# Fitting a nanobody to a Streptomyces YciI family protein

How does a binder grip a helix whose exposed glycines offer no side chain to hold? This site on a Streptomyces YciI family protein combines such a helix with a short loop and a strand edge, where backbone hydrogen-bonding groups lie beside acidic side chains. All structures and outcomes here reflect a prediction model's reading of the interface, and none comes from the lab.

Target sequence: MAKFMFLLYEDETPYIDGGDDYNNQMGKLHGEFVAANQPAVIDGHGLQLTSSACSVREGVVHNTPFAESPHPLGGYYLVEAPDMAAAVELAKRVPVVNGGVEVRPIETFEGGR

Starting nanobody: DVQLVESGGGSVQAGGSLRLSCAASGRTSGIKLYAWFRQAPGKEREFVVAILLIFDYESYADSVKGRFTISVDNAKDTVYLQMNSLKPEDTAVYYCAANLGLNIDEEYLQYWGLGTQVTVSS

In silico complex, binder last:
Amino acid sequence: MAKFMFLLYEDETPYIDGGDDYNNQMGKLHGEFVAANQPAVIDGHGLQLTSSACSVREGVVHNTPFAESPHPLGGYYLVEAPDMAAAVELAKRVPVVNGGVEVRPIETFEGGR
Amino acid sequence: DVQLVESGGGSVQAGGSLRLSCAASGRTSGIKLYAWFRQAPGKEREFVVAILLIFDYESYADSVKGRFTISVDNAKDTVYLQMNSLKPEDTAVYYCAANLGLNIDEEYLQYWGLGTQVTVSS
């Protein structure tokens, strides 16, 4: 078993335009994803919109996300799967809006260092 | 740490209702889900319902759908289980559980109450 980060990159326009109804609908889809894929889904968070983002570069604060993107980072999952192929199959089930999921293996540390 | 204390159990006739409470205390701000499990005498503990707080999503066992409702009062850090149309097979000790992660499977739940007895007579 290995751990993977799912980085969810999404178009946030529907979340802004759709108000509470759209956000509740997406909450339902993510809840269904999490419930249907136990015990693989360990943790996760949805992020607030990019309007609330700050970035720090060389000690300087900017009131923007680090990079401009039509699909900014909107959330993540921490996942456990036997290998990359299994993690990718699981990632296909994530309900993302006009974007995608980056699957990244989490580095492991050998004991005894 | 987190402590969970159930209350509201008791005896009721079949067809009746009960409302269970679970008071959470300690460092509750990191809790992402609450769940109810139950264990009847001689049986394994079984899933009843969970609520994933960040998604406002409720997942019910098929045997309780339409009869049981979970709710949360965030101001009081209290979880409720409204049990309607109770049947003798609902007789069990009911346990409240919580997790700082998103896993709802029994073996991954980090915090458990001591349980409250529900008895439904025919």

Numbering is sequential along each chain and follows no antibody scheme. Every mutation is in the nanobody, and each mutant is compared with the parent, the leading design at that point.

## The strand edge and the helix face

L102Y replaces a CDR3 leucine that rests against target Val34, Asp43, Gly44 and Tyr77, while its backbone hydrogen-bonds to Gln38 and the backbone of Ile42. Predicted binding is far weaker. The mutant cannot be placed reliably, perhaps because the ring is too large for this recess.

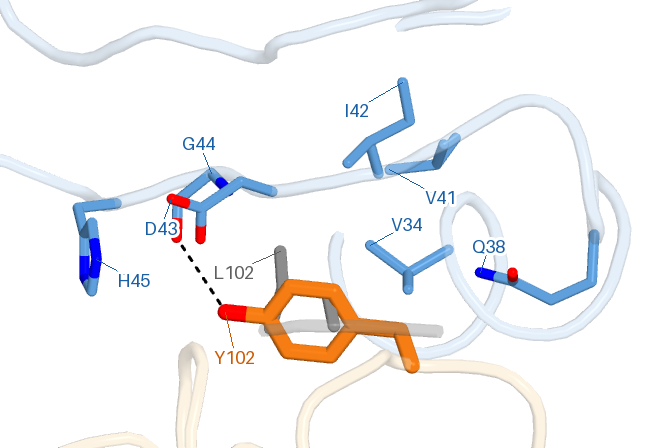
L102Y near target Val34, Gln38 and Val41 to His45, with the old side chain gray, the new one orange and the target blue. The close-ups each come from a single predicted structure, whose polar contacts are dashed; only those that persist from model to model count as bonds in the text.

L52F/F55S alters CDR2, where Leu52 meets target Gly31 and Val34, and Phe55 covers Gly27, His30, Gly31, Val34 and Tyr77. This is a much poorer predicted binder. Phe52 shifts toward Ala35, and Ser55 only grazes the glycines. Uncovering the helix is a plausible cost, though either mutation could be responsible.

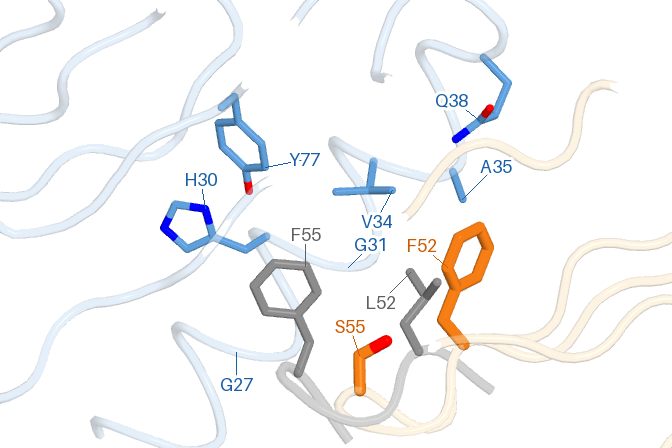
L52F/F55S with target Gly27, His30, Gly31, Val34, Ala35 and Tyr77.

F55S/L102K changes both the ring over the helix and the leucine beside target Val34 and Tyr77. Predicted binding falls sharply, and no dependable pose emerges. Losing two hydrophobic side chains probably outweighs any attraction between lysine and target Asp43.

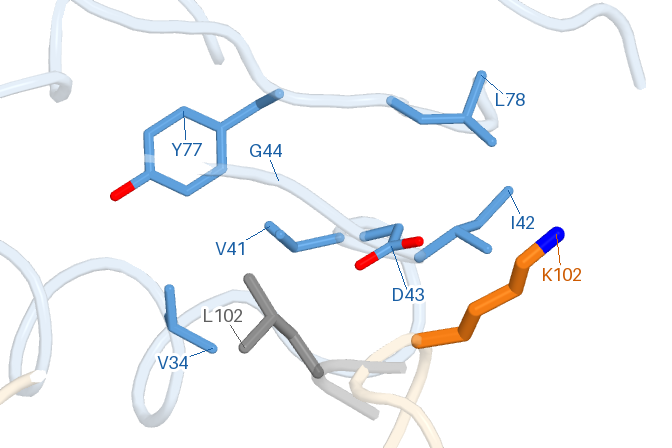
L102K, laid onto the parent's pose, near target Val34, Asp43 and Tyr77.

I54M swaps a CDR2 isoleucine that just brushes target Gly44 and His45. Predicted binding is stronger, and the mutant becomes the parent. Met54 settles against both residues, probably because its longer, flexible chain reaches the strand more easily.

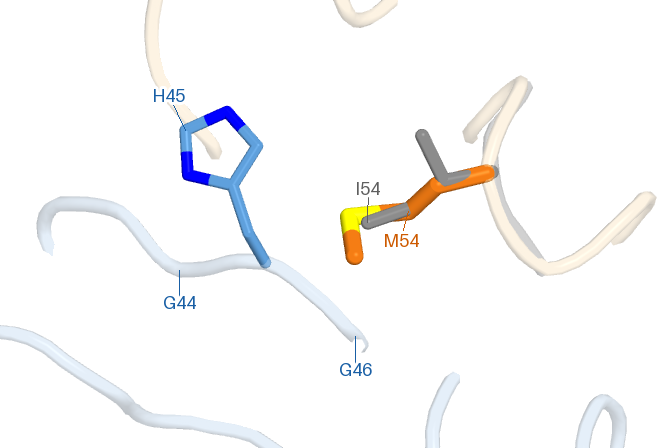
I54M beside target Gly44, His45 and Gly46.

## Around the helix and the adjoining loop

E58P/D105L replaces Glu58, which has no lasting target contact, and Asp105, which skims target Gln38. The pair makes a better predicted binder, and both mutations carry forward. Leu105 lies against Gln38, while Pro58 stays clear of the target. Shedding negative charge near an acidic target may help, as may proline's stiffness, but the effects cannot be separated.

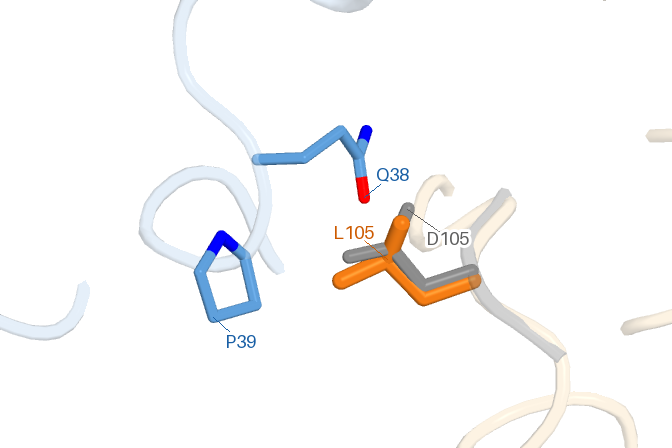
D105L next to target Gln38 and Pro39.

F55S/Y57D removes the Phe55 ring from the helix along with Tyr57, which spans target Lys28, Gly31 and Glu32. Predicted binding is much weaker. Ser55 keeps only Gly31, Asp57 hardly reaches Glu32 and Ala35, and binder Met54 leaves the strand. Small polar groups seem unable to cover this surface, and aspartate may also repel Glu32.

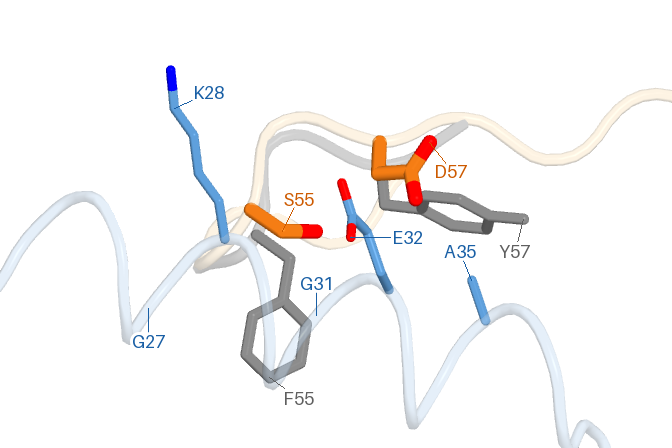
F55S/Y57D, with the parent laid onto the new pose, near target Gly27, Lys28, Gly31, Glu32 and Ala35.

K32E/F55Y reverses the charge of CDR1 Lys32, which forms a salt bridge with target Asp43 and touches His45, and adds a hydroxyl to the helix-covering Phe55. The result is a far poorer predicted binder. Glu32 of the nanobody hydrogen-bonds to His45, while Tyr55 keeps the helix contacts and hydrogen-bonds to Tyr77. The lost salt bridge is the likelier cause, although neither mutation is tested alone.

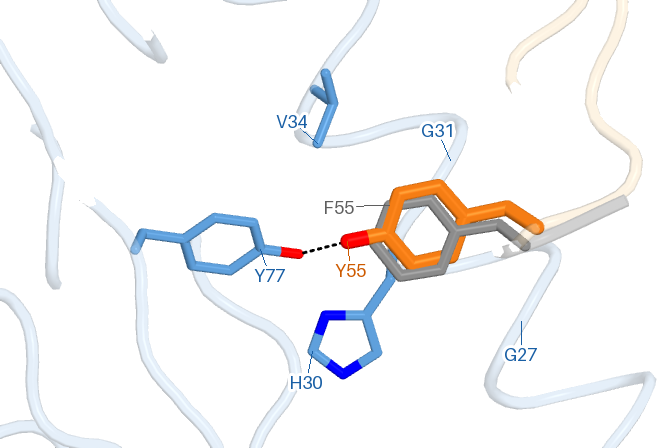
F55Y among target Gly27, His30, Gly31, Val34 and Tyr77.

L52G deletes the side chain resting on target Gly31 and Val34. Predicted binding weakens greatly. Gly52 makes no persistent contact, and binder Phe55 loses target Tyr77, suggesting that the leucine both fills space and supports its neighbor.

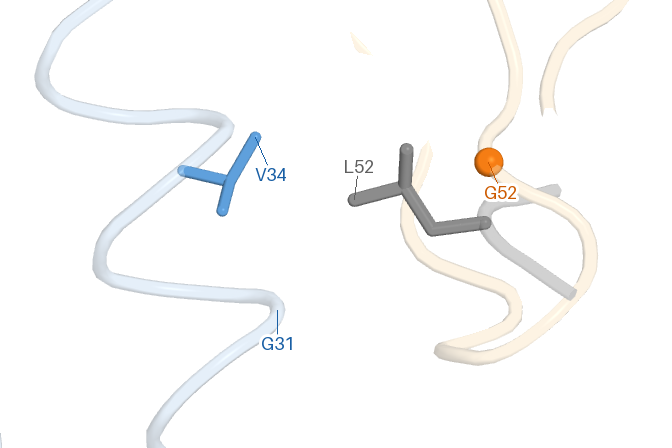
L52G opposite target Gly31 and Val34.

N103D/L105Y changes Asn103, which hydrogen-bonds to target Gln38 and the backbone of Pro39 and Val41, and Leu105, which leans on Gln38. Predicted binding is far weaker. Tyr105 contacts Gln38 and Pro39, but Asp103 loses the hydrogen bonds. Aspartate cannot donate to backbone carbonyls, which makes it the main suspect.

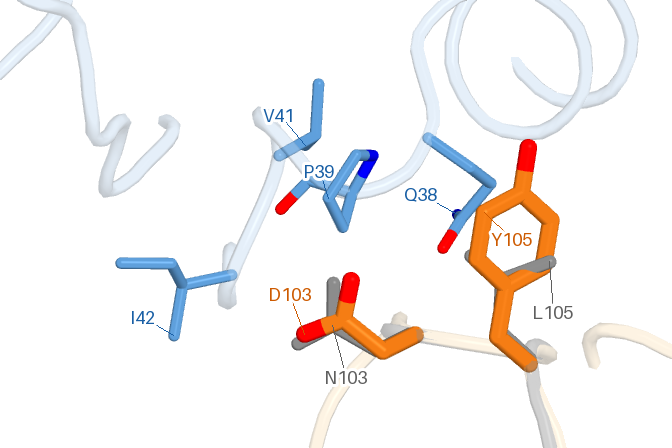
N103D/L105Y along target Gln38, Pro39, Val41 and Ile42.

L100I reshapes a CDR3 residue in only glancing contact with target Asp43. Predicted binding is essentially unchanged, and the parent stays. Ile100 is equally peripheral, so its branching probably matters little.

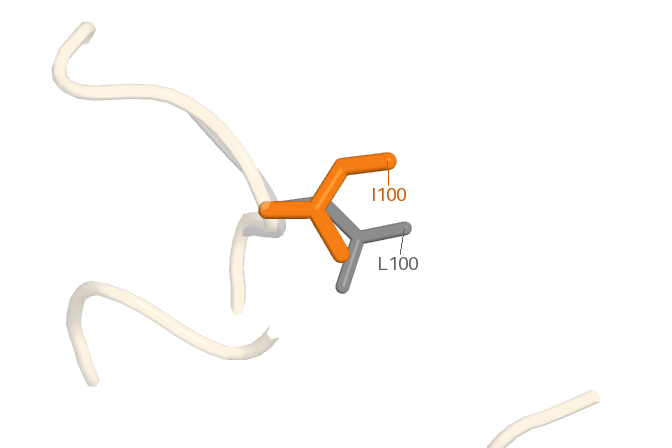
L100I, with no target residue close enough to be drawn.

L52D/S59G replaces the leucine on target Gly31 and Val34 and a serine that brushes Ala35. This mutant is a much poorer predicted binder. Asp52 scarcely meets Gly31, Gly59 loses touch, and binder Phe55 and Leu102 both release target Tyr77. A charge in this nonpolar cluster is probably costly, though the glycine may contribute.

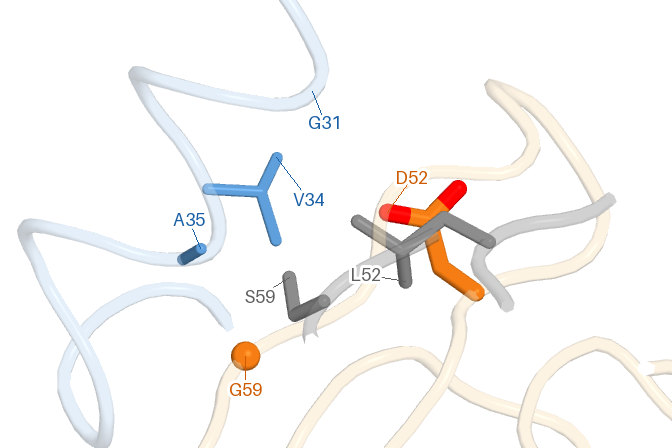
L52D/S59G facing target Gly31, Val34 and Ala35.

Y57L trades the ring across target Lys28, Gly31 and Glu32 for an aliphatic side chain. Predicted binding drops steeply. Leu57 retains only Gly31, and binder Met54 loses Gly44 and His45. Hydrophobicity alone appears insufficient where a broad, flat group can lie along the helix.

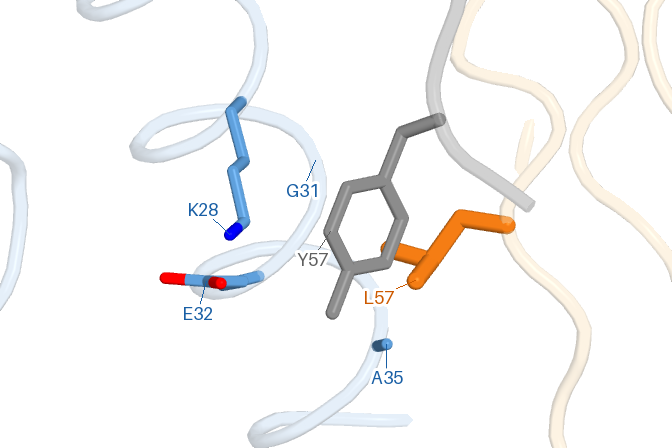
Y57L over target Lys28, Gly31, Glu32 and Ala35.

## The loop and its neighboring surfaces

N103R/I104Y replaces the asparagine bonded to target Gln38, Pro39 and Val41, and an isoleucine that meets Gln38 through both side chain and backbone. Predicted binding is stronger, and this mutant is the new parent. Arg103 keeps the hydrogen bond to the Pro39 backbone, lies along Pro39 and Ile42, and forms a salt bridge with Glu80. Tyr104 preserves the Gln38 contacts and reaches Ala35. Both the charge pair and the wider coverage could contribute.

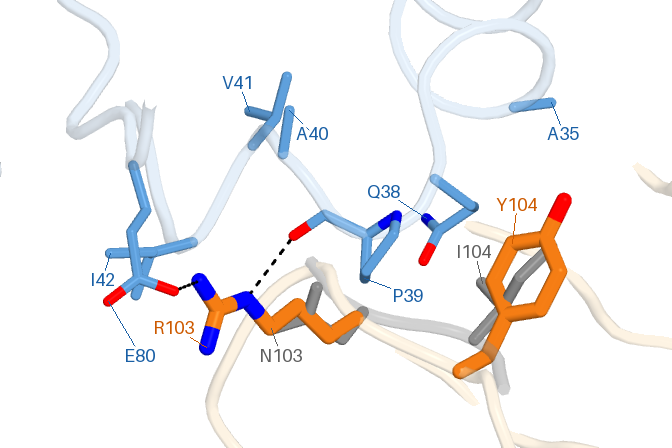
N103R/I104Y with target Ala35, Gln38 to Ile42, and Glu80.

L105G removes a side chain that now touches target Gln38 and Pro39. Predicted binding holds about level, and the parent is retained. Gly105 only skims Gln38, so the leucine's contacts seem dispensable here. The earlier gain from E58P/D105L may owe more to lost charge or the proline.

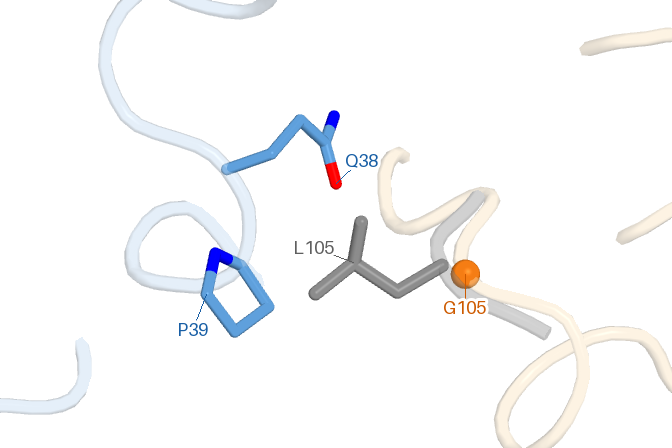
L105G beside target Gln38 and Pro39.

Y57N puts a small amide in place of the ring, which in this parent covers target Lys28, Gly31, Glu32 and Ala35. The mutant is a poorer predicted binder. Asn57 touches Gly31 and hydrogen-bonds to its backbone, which apparently does not repay the lost coverage.

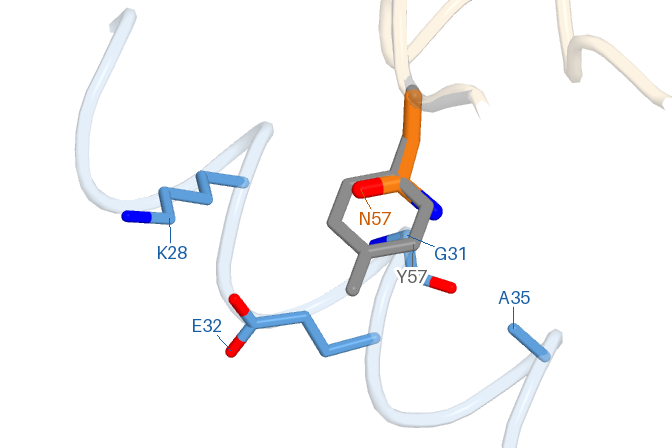
Y57N near target Lys28, Gly31, Glu32 and Ala35.

Y57F/L105Y takes the hydroxyl off that same ring and enlarges the leucine on target Gln38 and Pro39. Predicted binding is much the same, so neither mutation is kept. Phe57 retains the tyrosine's contacts, and Tyr105 adds a hydrogen bond to the Gln38 backbone. Unless the two effects cancel, the ring is what counts at 57, and the tolerated Tyr105 points to Asp103 as the trouble in N103D/L105Y.

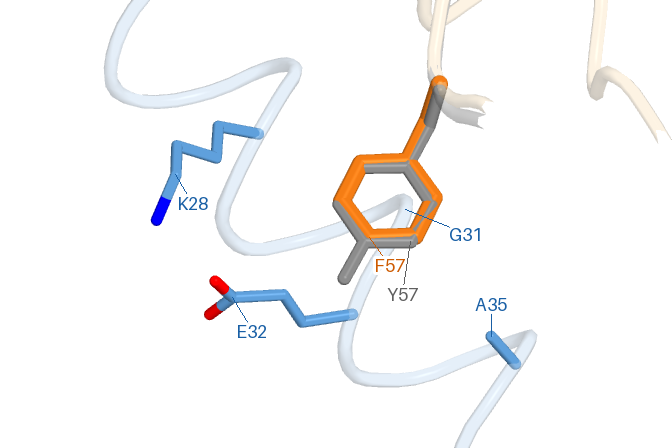
Y57F against target Lys28, Gly31, Glu32 and Ala35.

Y104F removes the hydroxyl from the residue lying on target Ala35 and Gln38. Predicted binding shows no real change, and the parent stands. Phe104 keeps those contacts and the backbone hydrogen bond, so the hydroxyl seems unnecessary.

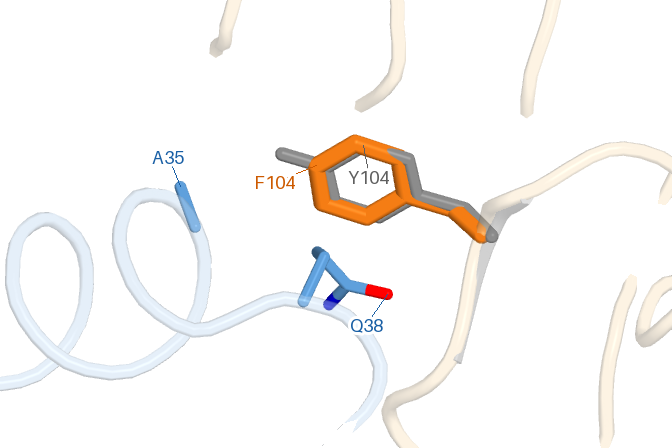
Y104F beside target Ala35 and Gln38.

L102I/Y104T changes the leucine against target Val34, Asp43 and Tyr77, and the ring on Ala35 and Gln38. Predicted binding is far weaker. The backbone hydrogen bonds survive, but Ile102 trades Tyr77 for Val41 and Ile42, and Thr104 loses Ala35. Altered branching at 102, reduced coverage at 104, or both may be responsible.

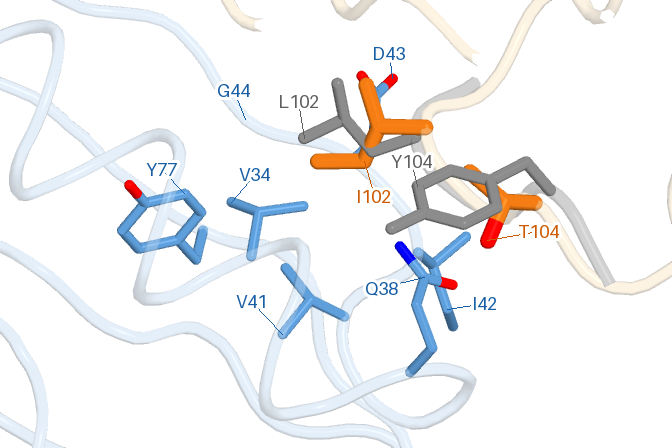
L102I/Y104T near target Val34, Gln38, Val41 to Gly44, and Tyr77.

## What the site asks of a binder

The best design overall carries I54M/E58P/N103R/I104Y/D105L. It is a far better predicted binder than the starting nanobody, and its interface is modelled with confidence.

Final nanobody: DVQLVESGGGSVQAGGSLRLSCAASGRTSGIKLYAWFRQAPGKEREFVVAILLMFDYPSYADSVKGRFTISVDNAKDTVYLQMNSLKPEDTAVYYCAANLGLRYLEEYLQYWGLGTQVTVSS

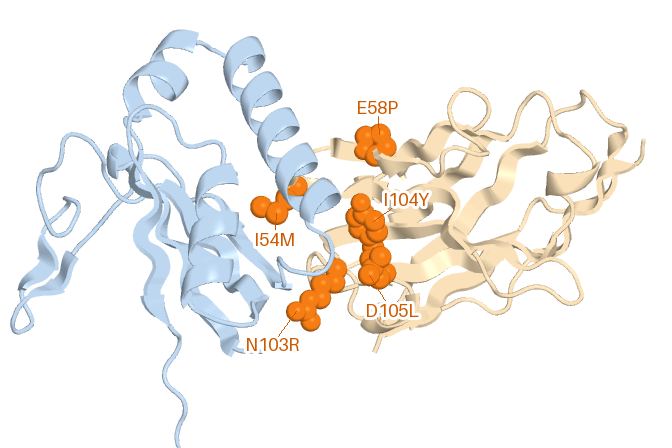
The final complex, with the target pale blue, the nanobody pale orange and side chains that differ from the start as orange spheres.

On the target helix, the predictions favor broad nonpolar coverage: leucine at binder position 52 and aromatic rings at 55 and 57, although 55 is only ever changed alongside another position. At the strand, they favor methionine at 54 against target His45, and leucine at 102 beside Val34 and Tyr77, with its backbone paired to Ile42.

Around this core, the favored designs set binder Lys32 against target Asp43 and binder Arg103 against target Glu80. Either tyrosine or phenylalanine serves at 104, while 105 tolerates glycine, leucine or tyrosine, and 100 accepts isoleucine.

The predictions argue against shrinking the side chains that cover the helix, changing the size or branching of Leu102, and placing acids at binder positions 32, 52, 57 or 103, though each acid is tested only as part of a pair.